Side-chain preferences of an antibody Fv directed at YbaQ

YbaQ is a putative helix-turn-helix transcriptional regulator from bacteria. The target sequence, which may represent a single domain of the protein, is: MIPENRIPSHPGKILKEEFLDELGVSQVAFAAHIKVPVQRVNEIVRGKRGITSDTAWLLAQALDTTPEFWLNLQGTYDLALNRPERRIEKLRMAS

The site combines helical and loop surfaces. The helices supply the hydrophobic residues Ile14, Phe19, Leu23, Leu63, Phe69 and Leu73, together with Thr76 and the acidic Glu18, Asp21 and Glu22. Loops supply Asp64, Thr65 and Thr66, and an N-terminal stretch between Ile2 and Ser9.

The binder is an antibody Fv with the starting sequence: VH: QVQLVQSGAEVKKPGASVKVSCKASGYNFIFYRIHWVRQAPGQGLEWMGYIGNGPRKIKYAQNFQDRVTMTRDTSISTAYMELSRLRSDDTAVYYCARSGLLGWISGLDYWGQGTTVTVSS VL: DIVMSQSPSSLSASVGDRVTITCKSSQSLFDSEYWKNSLAWYQQKPGKSPKLLIYWASTRASGVPDRFSGSGSGTDFTLTISSLQPEDFATYYCQQSRSGYTFGQGTKLEIK

Modelled complex:
Amino acid sequence: MIPENRIPSHPGKILKEEFLDELGVSQVAFAAHIKVPVQRVNEIVRGKRGITSDTAWLLAQALDTTPEFWLNLQGTYDLALNRPERRIEKLRMAS
Amino acid sequence: QVQLVQSGAEVKKPGASVKVSCKASGYNFIFYRIHWVRQAPGQGLEWMGYIGNGPRKIKYAQNFQDRVTMTRDTSISTAYMELSRLRSDDTAVYYCARSGLLGWISGLDYWGQGTTVTVSS
Amino acid sequence: DIVMSQSPSSLSASVGDRVTITCKSSQSLFDSEYWKNSLAWYQQKPGKSPKLLIYWASTRASGVPDRFSGSGSGTDFTLTISSLQPEDFATYYCQQSRSGYTFGQGTKLEIK
């Protein structure tokens, strides 16, 4: 369930604070390890780039996670950021 | 095949120290924290702290903070817990257990076999 | 620190029974970073290490039979065993990980 009045952390913050910082791995070293430009890792960490399916697979392999872990964090963040302004009624069927 | 194997039983006198080891195998040691949890005879579980990877990734339970030291040697996938100034109520089974850094596993999913420490005068 | 209270302290039941064990925390266990309740359940048999059953209040750990389920949110949590088996007689602990790691006092489940 998405909290009504707050935005969860971007998955990049979780990548930095809970994985890279704890592992003692710099963004430069991590980018080299997963064979992407360091700017891509930096943009994710700073919240400027989302985690796509290919990135989720790279993170999962490198960090011993599932790819779903990263995609679920991204999805929750995106849903919280884009709460609808209007309500759509549930589709109804004549009986 | 994830395994945590602990050092053998210890008998100590009050005032001494004990150091228990926990050797991990079957997984990549650096991606997991090692927790220490003790259980006095007939009592429940008491969390003592954890050690992760990285220079400041140690957290101690407040009531052990002044007597416990947790260390690790990544080259042999081994964690250590040292409890100093032992007293008779430190008699317990001491377990190591792992957790993931975060995410899909928030619990202590694998446990060592336990190390009995007896403190008697 | 967050205090964890389990109820009951012990209970007797027969094979095939449905059993519920409750756990109450002194503070909410909801973690807004992960959108989960930081509550786990463990099983411990005499002379053995604890075994993780449930994490995030309701997610079964790998290899745990479907008869074990967790529910609840905030401060009130329940472990349910839908049809007791002989191997389920043990002591059960809840544990929070929202702020430090604190265990409940345990619930001993005995054969009637």

Binder residues carry the prefix H: for the heavy chain or L: for the light chain, and unprefixed residues belong to the target. Numbering is sequential along each chain. All structures and changes in binding described here are predictions of a computational model rather than experimental observations.

In the starting complex, H:Ile30, H:Phe31 and H:Asn53 gather around Leu23, H:Tyr32 hydrogen-bonds to Asp64, and H:Arg33 forms a salt bridge with Glu22, which H:Lys57 also touches. CDR-H3 meets the target through H:Leu101, H:Leu102 and H:Trp104, and CDR-L1 through L:Glu33, L:Tyr34 and L:Trp35. Each candidate is made from, and compared with, the parent sequence, meaning the best design up to that point.

(1) The mutation L:W35F is expected to leave affinity essentially unchanged. In CDR-L1, L:Trp35 rests against Pro8 and Thr76, whereas the smaller phenylalanine only grazes Thr76. The full indole ring therefore appears dispensable, but with no advantage to the change, the starting design remains the parent sequence.

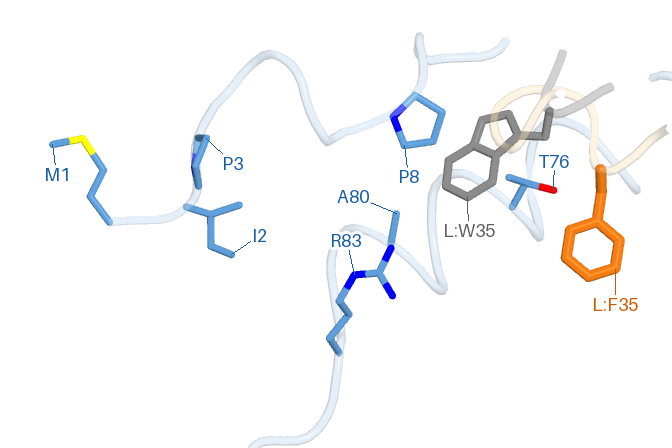
L:W35F is shown with the old side chain in gray, the new one in orange and target residues, including Pro3, Pro8 and Thr76, in blue. Only one of the repeated predictions is pictured each time, with dashes for its possible hydrogen bonds; the description keeps to bonds found in a majority of the models.

(2) With H:L102Q, in CDR-H3, no appreciable change in affinity is expected. The leucine lies against Glu18, and the glutamine makes only marginal contact with that residue. Leucine cannot pair with a carboxylate, so the contact given up may be worth little. The mutation is not retained.

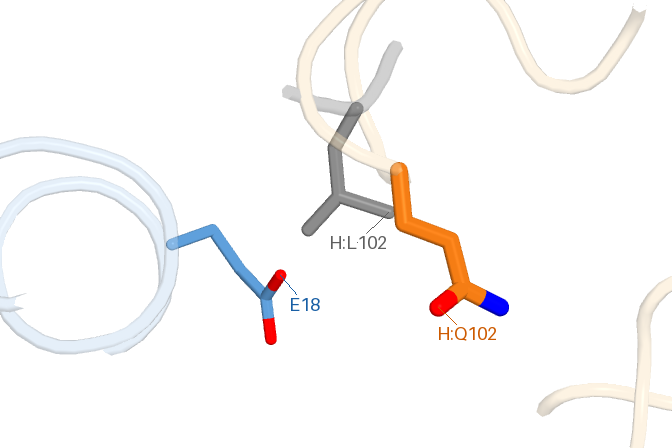
H:L102Q is shown beside target Glu18.

(3) The candidate carrying H:W104F is expected to bind about as well as the parent sequence. H:Trp104, also in CDR-H3, covers Thr65 and Phe69, while phenylalanine finds no consistent partner on the target. The rest of the interface seems able to absorb this loss, although tryptophan stays in place.

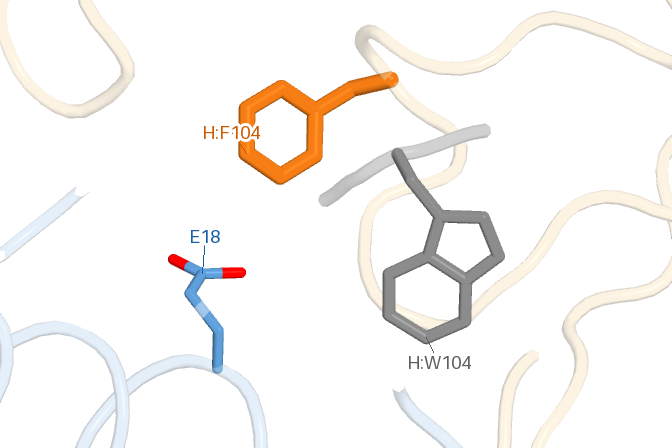
H:W104F is shown with target Glu18, the old binder being superposed on the new pose.

(4) Affinity is expected to hold steady with H:L102N. Asparagine keeps the contact with Glu18, and elsewhere H:Ile30 loses touch with Leu23. As with glutamine, a polar amide serves as well as leucine, suggesting that hydrophobicity is not required here. The parent sequence stands.

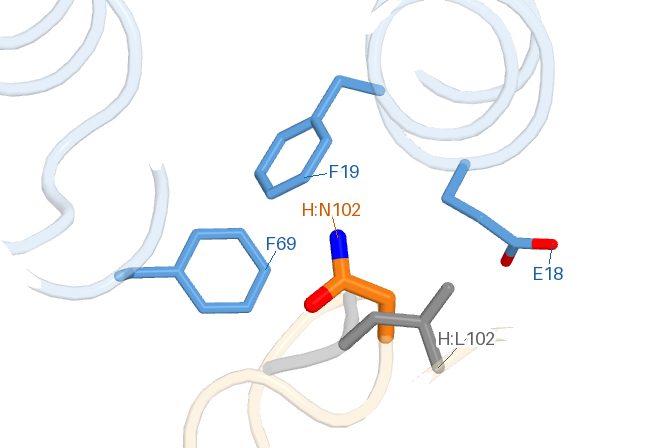
H:L102N is shown with target Glu18, Phe19 and Phe69.

(5) H:W104Q is expected to have little effect on affinity. Glutamine still reaches Thr65 but gives up the contact that tryptophan makes with Phe69. An aromatic ring is apparently not essential at this position, but the mutation offers no benefit and is set aside.

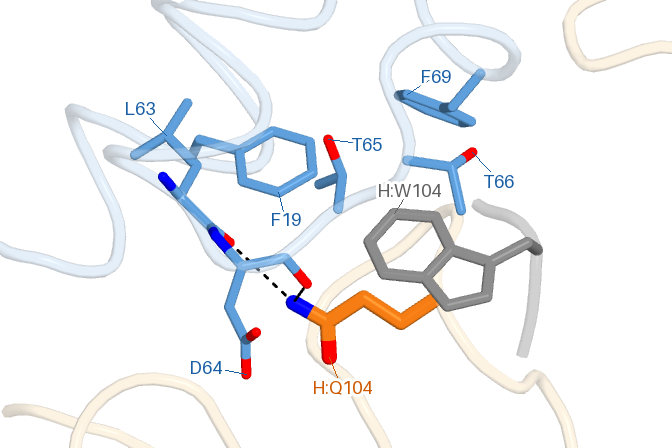
H:W104Q is shown among target Phe19, Asp64, Thr65, Thr66 and Phe69.

(6) In CDR-H1, H:R33F is expected to reduce affinity. The arginine lies along Glu22 and forms a salt bridge with it, whereas the phenylalanine variant cannot be placed reliably on the target. A plausible cause is that a neutral ring deprives the carboxylate of its charged partner. H:Arg33 is kept.

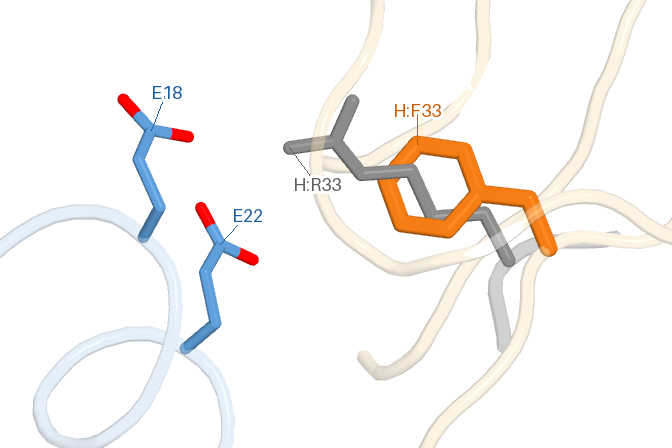
H:R33F is shown with target Glu18 and Glu22.

(7) For H:W104S, the expected affinity is close to that of the parent sequence. Serine leaves Thr65 and only brushes Phe69, while in the light chain L:Glu33 takes over contact with Ile14 from L:Tyr34. Even a very small side chain thus seems to be accommodated. The mutation is not carried forward.

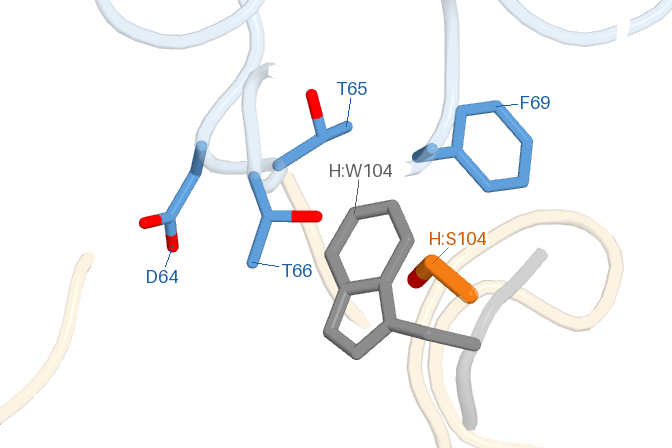
H:W104S is shown against target Asp64, Thr65, Thr66 and Phe69.

(8) Introducing H:W104V is expected neither to enhance nor to reduce affinity. The short, branched valine maintains contact with Thr65 but not with Phe69, much as glutamine does. Their similar outcomes suggest that polarity alone does not decide what fits here. The parent sequence is unchanged.

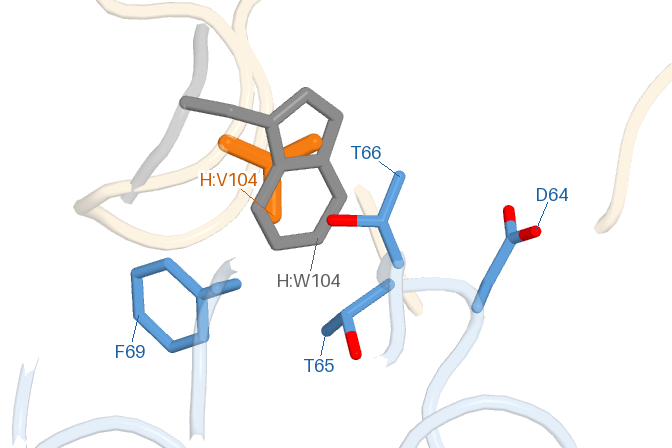
H:W104V is shown near target Asp64, Thr65, Thr66 and Phe69.

(9) The L:W35G mutation is expected to reduce affinity. It removes the side chain that covers Pro8 and Thr76, and no well-defined complex emerges. Since phenylalanine is tolerated, the position probably needs some hydrophobic bulk, although glycine may also make CDR-L1 too flexible. The candidate is dropped.

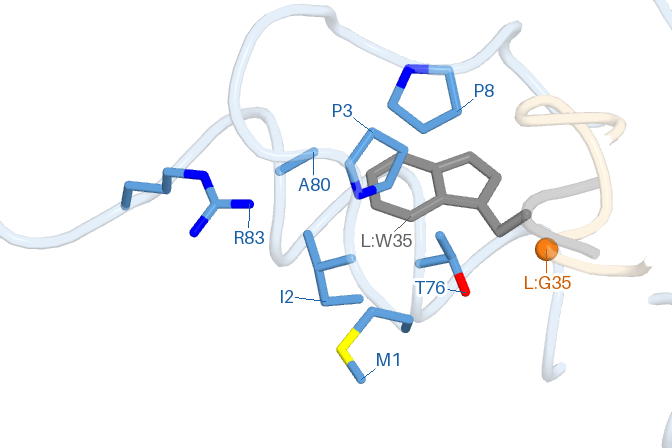
L:W35G is shown with target residues including Ile2, Pro3, Pro8 and Thr76.

(10) A reduction in affinity is expected from H:W104N. In place of the complex in which tryptophan meets Thr65 and Phe69, there is only an uncertain binding orientation. The contacts do not explain why asparagine fares worse than the chemically similar glutamine and serine. Tryptophan is retained.

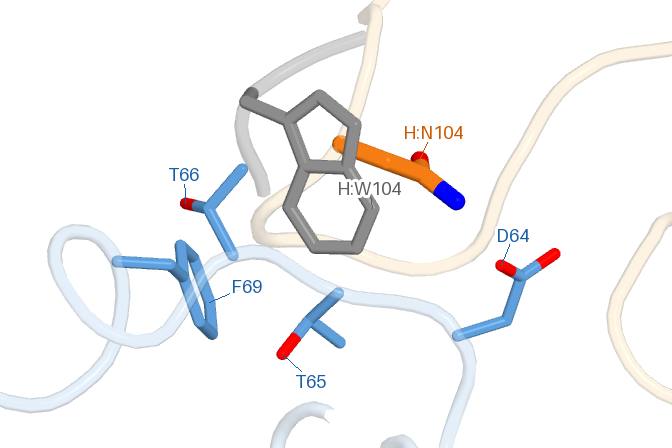
H:W104N is superposed on the earlier design's pose, with target Asp64, Thr65, Thr66 and Phe69.

(11) In CDR-L1, L:E33R is expected to enhance affinity. The glutamate's hydrogen bond to Ser9 gives way to a salt bridge between arginine and Glu18, and L:Trp56 gains contact with Phe69. The likely benefit is charge complementarity, since a positive side chain replaces a negative one within reach of an acidic helix. This candidate becomes the parent sequence.

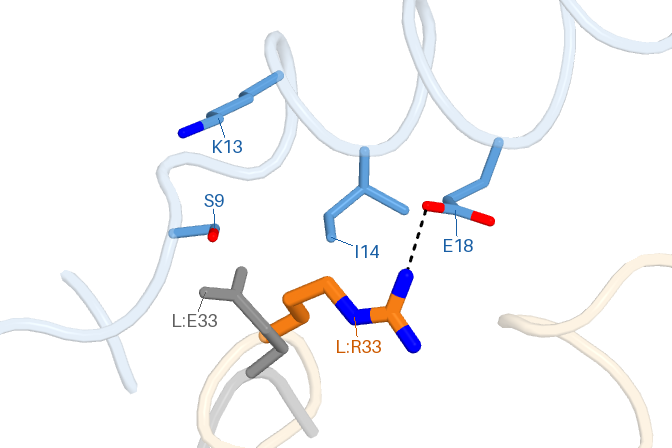
L:E33R is shown with target Ser9, Lys13, Ile14 and Glu18.

(12) Together, H:W104E and L:W35G are expected to reduce affinity. In the new parent sequence, H:Trp104 contacts Phe19, Thr65, Thr66 and Phe69 and hydrogen-bonds to the backbone of Asp64, while L:Trp35 spans Ile2, Pro3, Arg6, Pro8 and Thr76. The glutamate makes no persistent contact and the glycine scarcely reaches Thr76, although H:Leu102 picks up Phe19. Either mutation could account for the decline, and neither is kept.

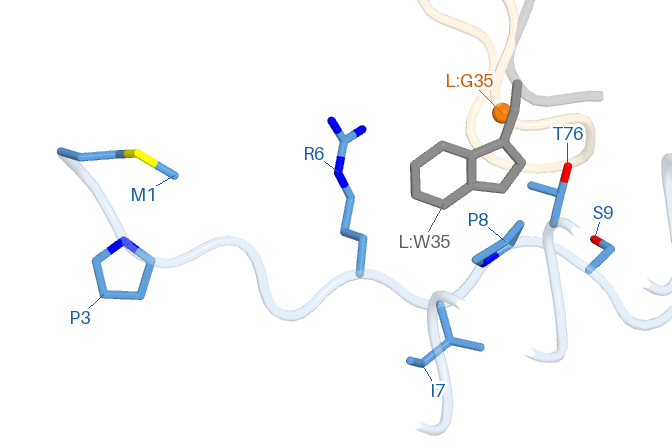
L:W35G is shown with target residues including Pro3, Arg6, Pro8 and Thr76.

(13) Combining H:K57Y with L:W35F is expected to enhance affinity. In CDR-H2, H:Lys57 has no stable contact in the current parent sequence, whereas tyrosine lies against Glu22, which H:Asn53 now also meets. L:Phe35 preserves the tryptophan's contacts with the N-terminal loop and Thr76, and adds Ile7. L:W35F alone is neutral in candidate 1, but that background differs, so the gain cannot be assigned to either mutation. Both join L:E33R in the parent sequence.

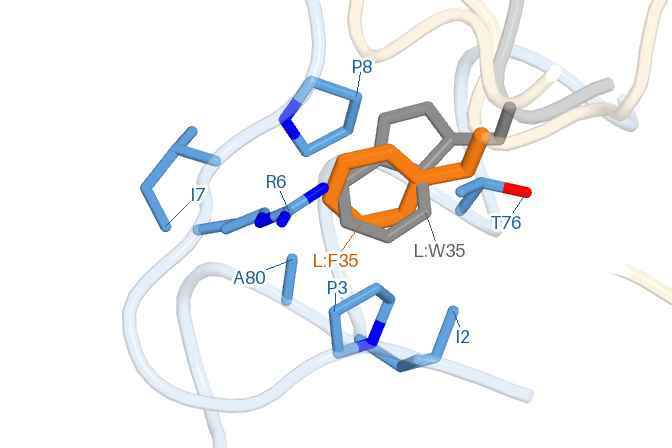
L:W35F is shown among target Ile2, Pro3, Arg6, Ile7, Pro8 and Thr76.

(14) The pair H:N53D and L:S32T is expected to reduce affinity sharply. Beforehand, H:Asn53 of CDR-H2 sits against Glu22 and shares a backbone hydrogen bond with it, while L:Ser32 of CDR-L1 only skims Ile7, Pro8 and Ser9. The double mutant has no dependable binding geometry. Repulsion between the new aspartate and Glu22 is a reasonable explanation, but an effect of the threonine cannot be excluded. Both mutations are discarded.

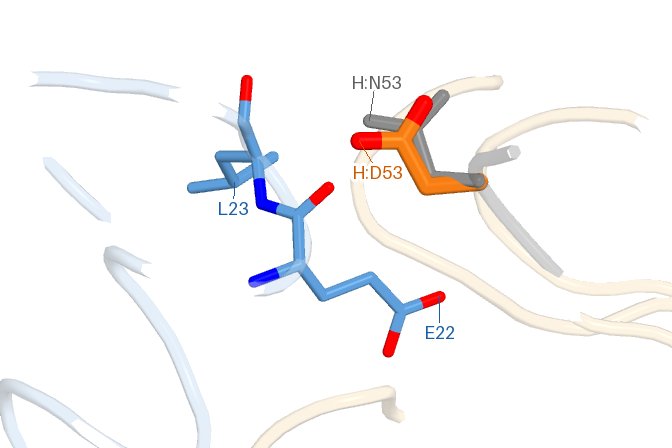
H:N53D is overlaid on the earlier design's pose, beside target Glu22 and Leu23.

(15) On its own, H:W104E is expected to reduce affinity greatly. The tryptophan rests on Phe19, Thr65 and Phe69, and with glutamate the placement of the Fv becomes uncertain. Glutamine, of nearly the same shape, is tolerated in the starting background, which points to charge as the difficulty. A carboxylate would probably be poorly solvated beside these aromatic rings and repelled by Asp64. The parent sequence keeps its tryptophan.

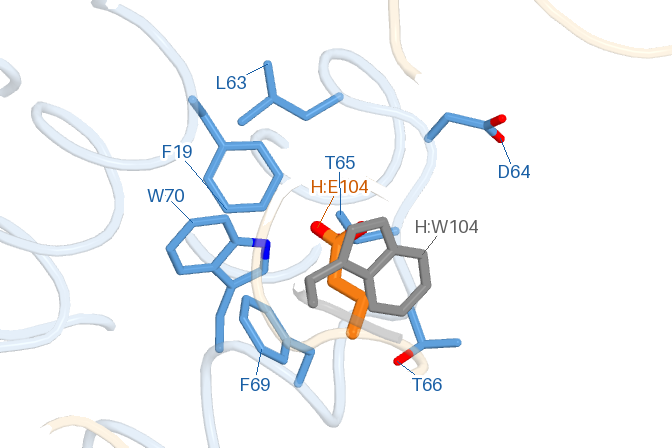
H:W104E is overlaid on the earlier design's pose, with target residues including Phe19, Asp64, Thr65 and Phe69.

(16) The CDR-H3 mutation H:L102G is expected to enhance affinity. The leucine's contact with Glu18 dwindles to a slight touch, H:Tyr32 gains a hydrogen bond to the backbone of Asp64, and L:Trp56 parts from Phe69. The benefit therefore appears indirect. Glycine may give the loop room or backbone freedom that leucine, glutamine and asparagine do not allow. The mutation enters the parent sequence.

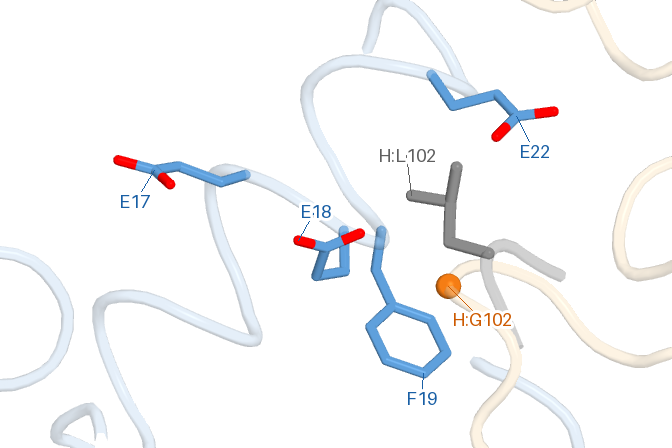
H:L102G is shown with target Glu17, Glu18, Phe19 and Glu22.

(17) Little change in affinity is expected from H:N53S. Serine reproduces both the close contact and the backbone hydrogen bond with Glu22, although L:Phe30 loses contact with Arg6. Either small, neutral polar residue seems adequate beside this glutamate, and asparagine is retained.

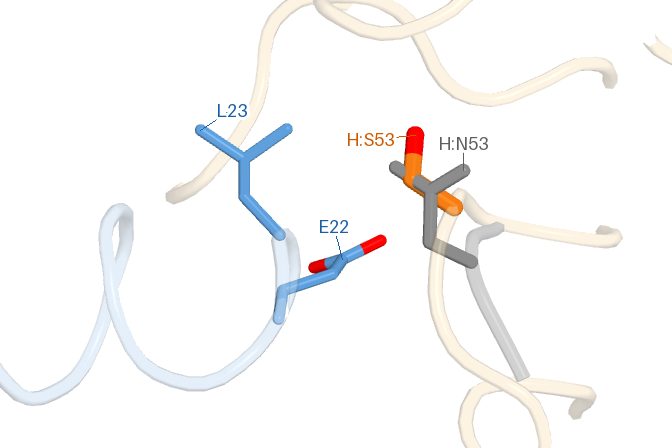
H:N53S is shown next to target Glu22 and Leu23.

(18) In the current background, H:W104S is expected to leave affinity about where it is. Serine touches Thr65 and Phe69 but lacks the tryptophan's reach to Phe19 and Thr66, and H:Tyr32 loses its hydrogen bond to the Asp64 backbone. As in candidate 7, a smaller footprint at this position carries no evident penalty. The parent sequence is not replaced.

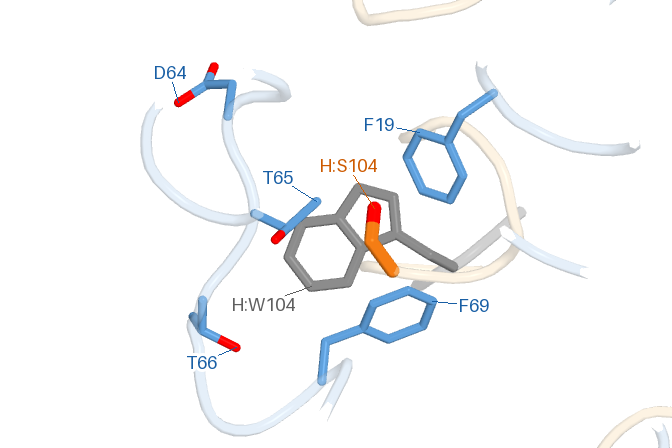
H:W104S is shown with target Phe19, Asp64, Thr65, Thr66 and Phe69.

The best design overall is candidate 16, which carries H:K57Y, H:L102G, L:E33R and L:W35F. Together these mutations are expected to enhance affinity greatly over the starting design, and the interface is predicted with confidence. Its sequence is: VH: QVQLVQSGAEVKKPGASVKVSCKASGYNFIFYRIHWVRQAPGQGLEWMGYIGNGPRYIKYAQNFQDRVTMTRDTSISTAYMELSRLRSDDTAVYYCARSGLGGWISGLDYWGQGTTVTVSS VL: DIVMSQSPSSLSASVGDRVTITCKSSQSLFDSRYFKNSLAWYQQKPGKSPKLLIYWASTRASGVPDRFSGSGSGTDFTLTISSLQPEDFATYYCQQSRSGYTFGQGTKLEIK

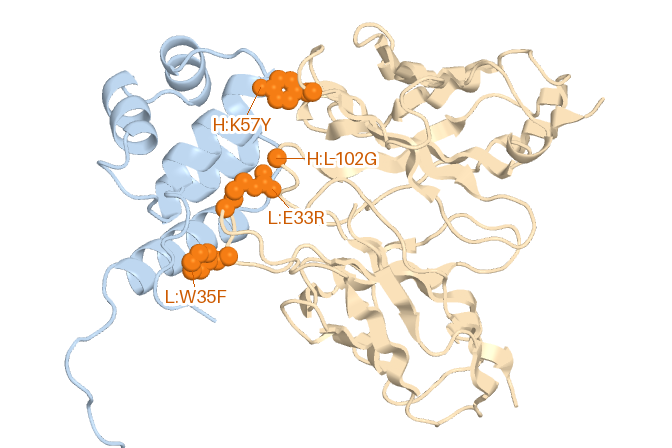
The final complex is shown with the target in pale blue, the binder in pale orange and the side chains that differ from the start as orange spheres.

Against YbaQ, the predictions favor a binder that meets the acidic helix with positive charge, H:Arg33 pairing with Glu22 and L:Arg33 with Glu18. Around Glu22 they accept asparagine or serine at H:53 and tyrosine at H:57, the last supported only in combination with L:Phe35. An aromatic ring at L:35 suits the N-terminal loop and Thr76, while glycine is favored over leucine at H:102.

The modelled interface also rests on residues that are never varied, so their requirements are inferred from contacts alone. H:Ile30, H:Phe31 and H:Leu101 cover the hydrophobic surface around Leu23, H:Tyr32 hydrogen-bonds to Asp64, L:Tyr34 lies against Ile14, Phe69 and Leu73, and L:Phe30 meets Pro3 and Arg6. H:Trp104 shows the limits of such inference, since it makes broad contact yet can give way to phenylalanine, glutamine, valine or serine with little predicted change. The predictions argue against glutamate or asparagine at H:104, glycine at L:35, phenylalanine in place of H:Arg33, and the combination of aspartate at H:53 with threonine at L:32.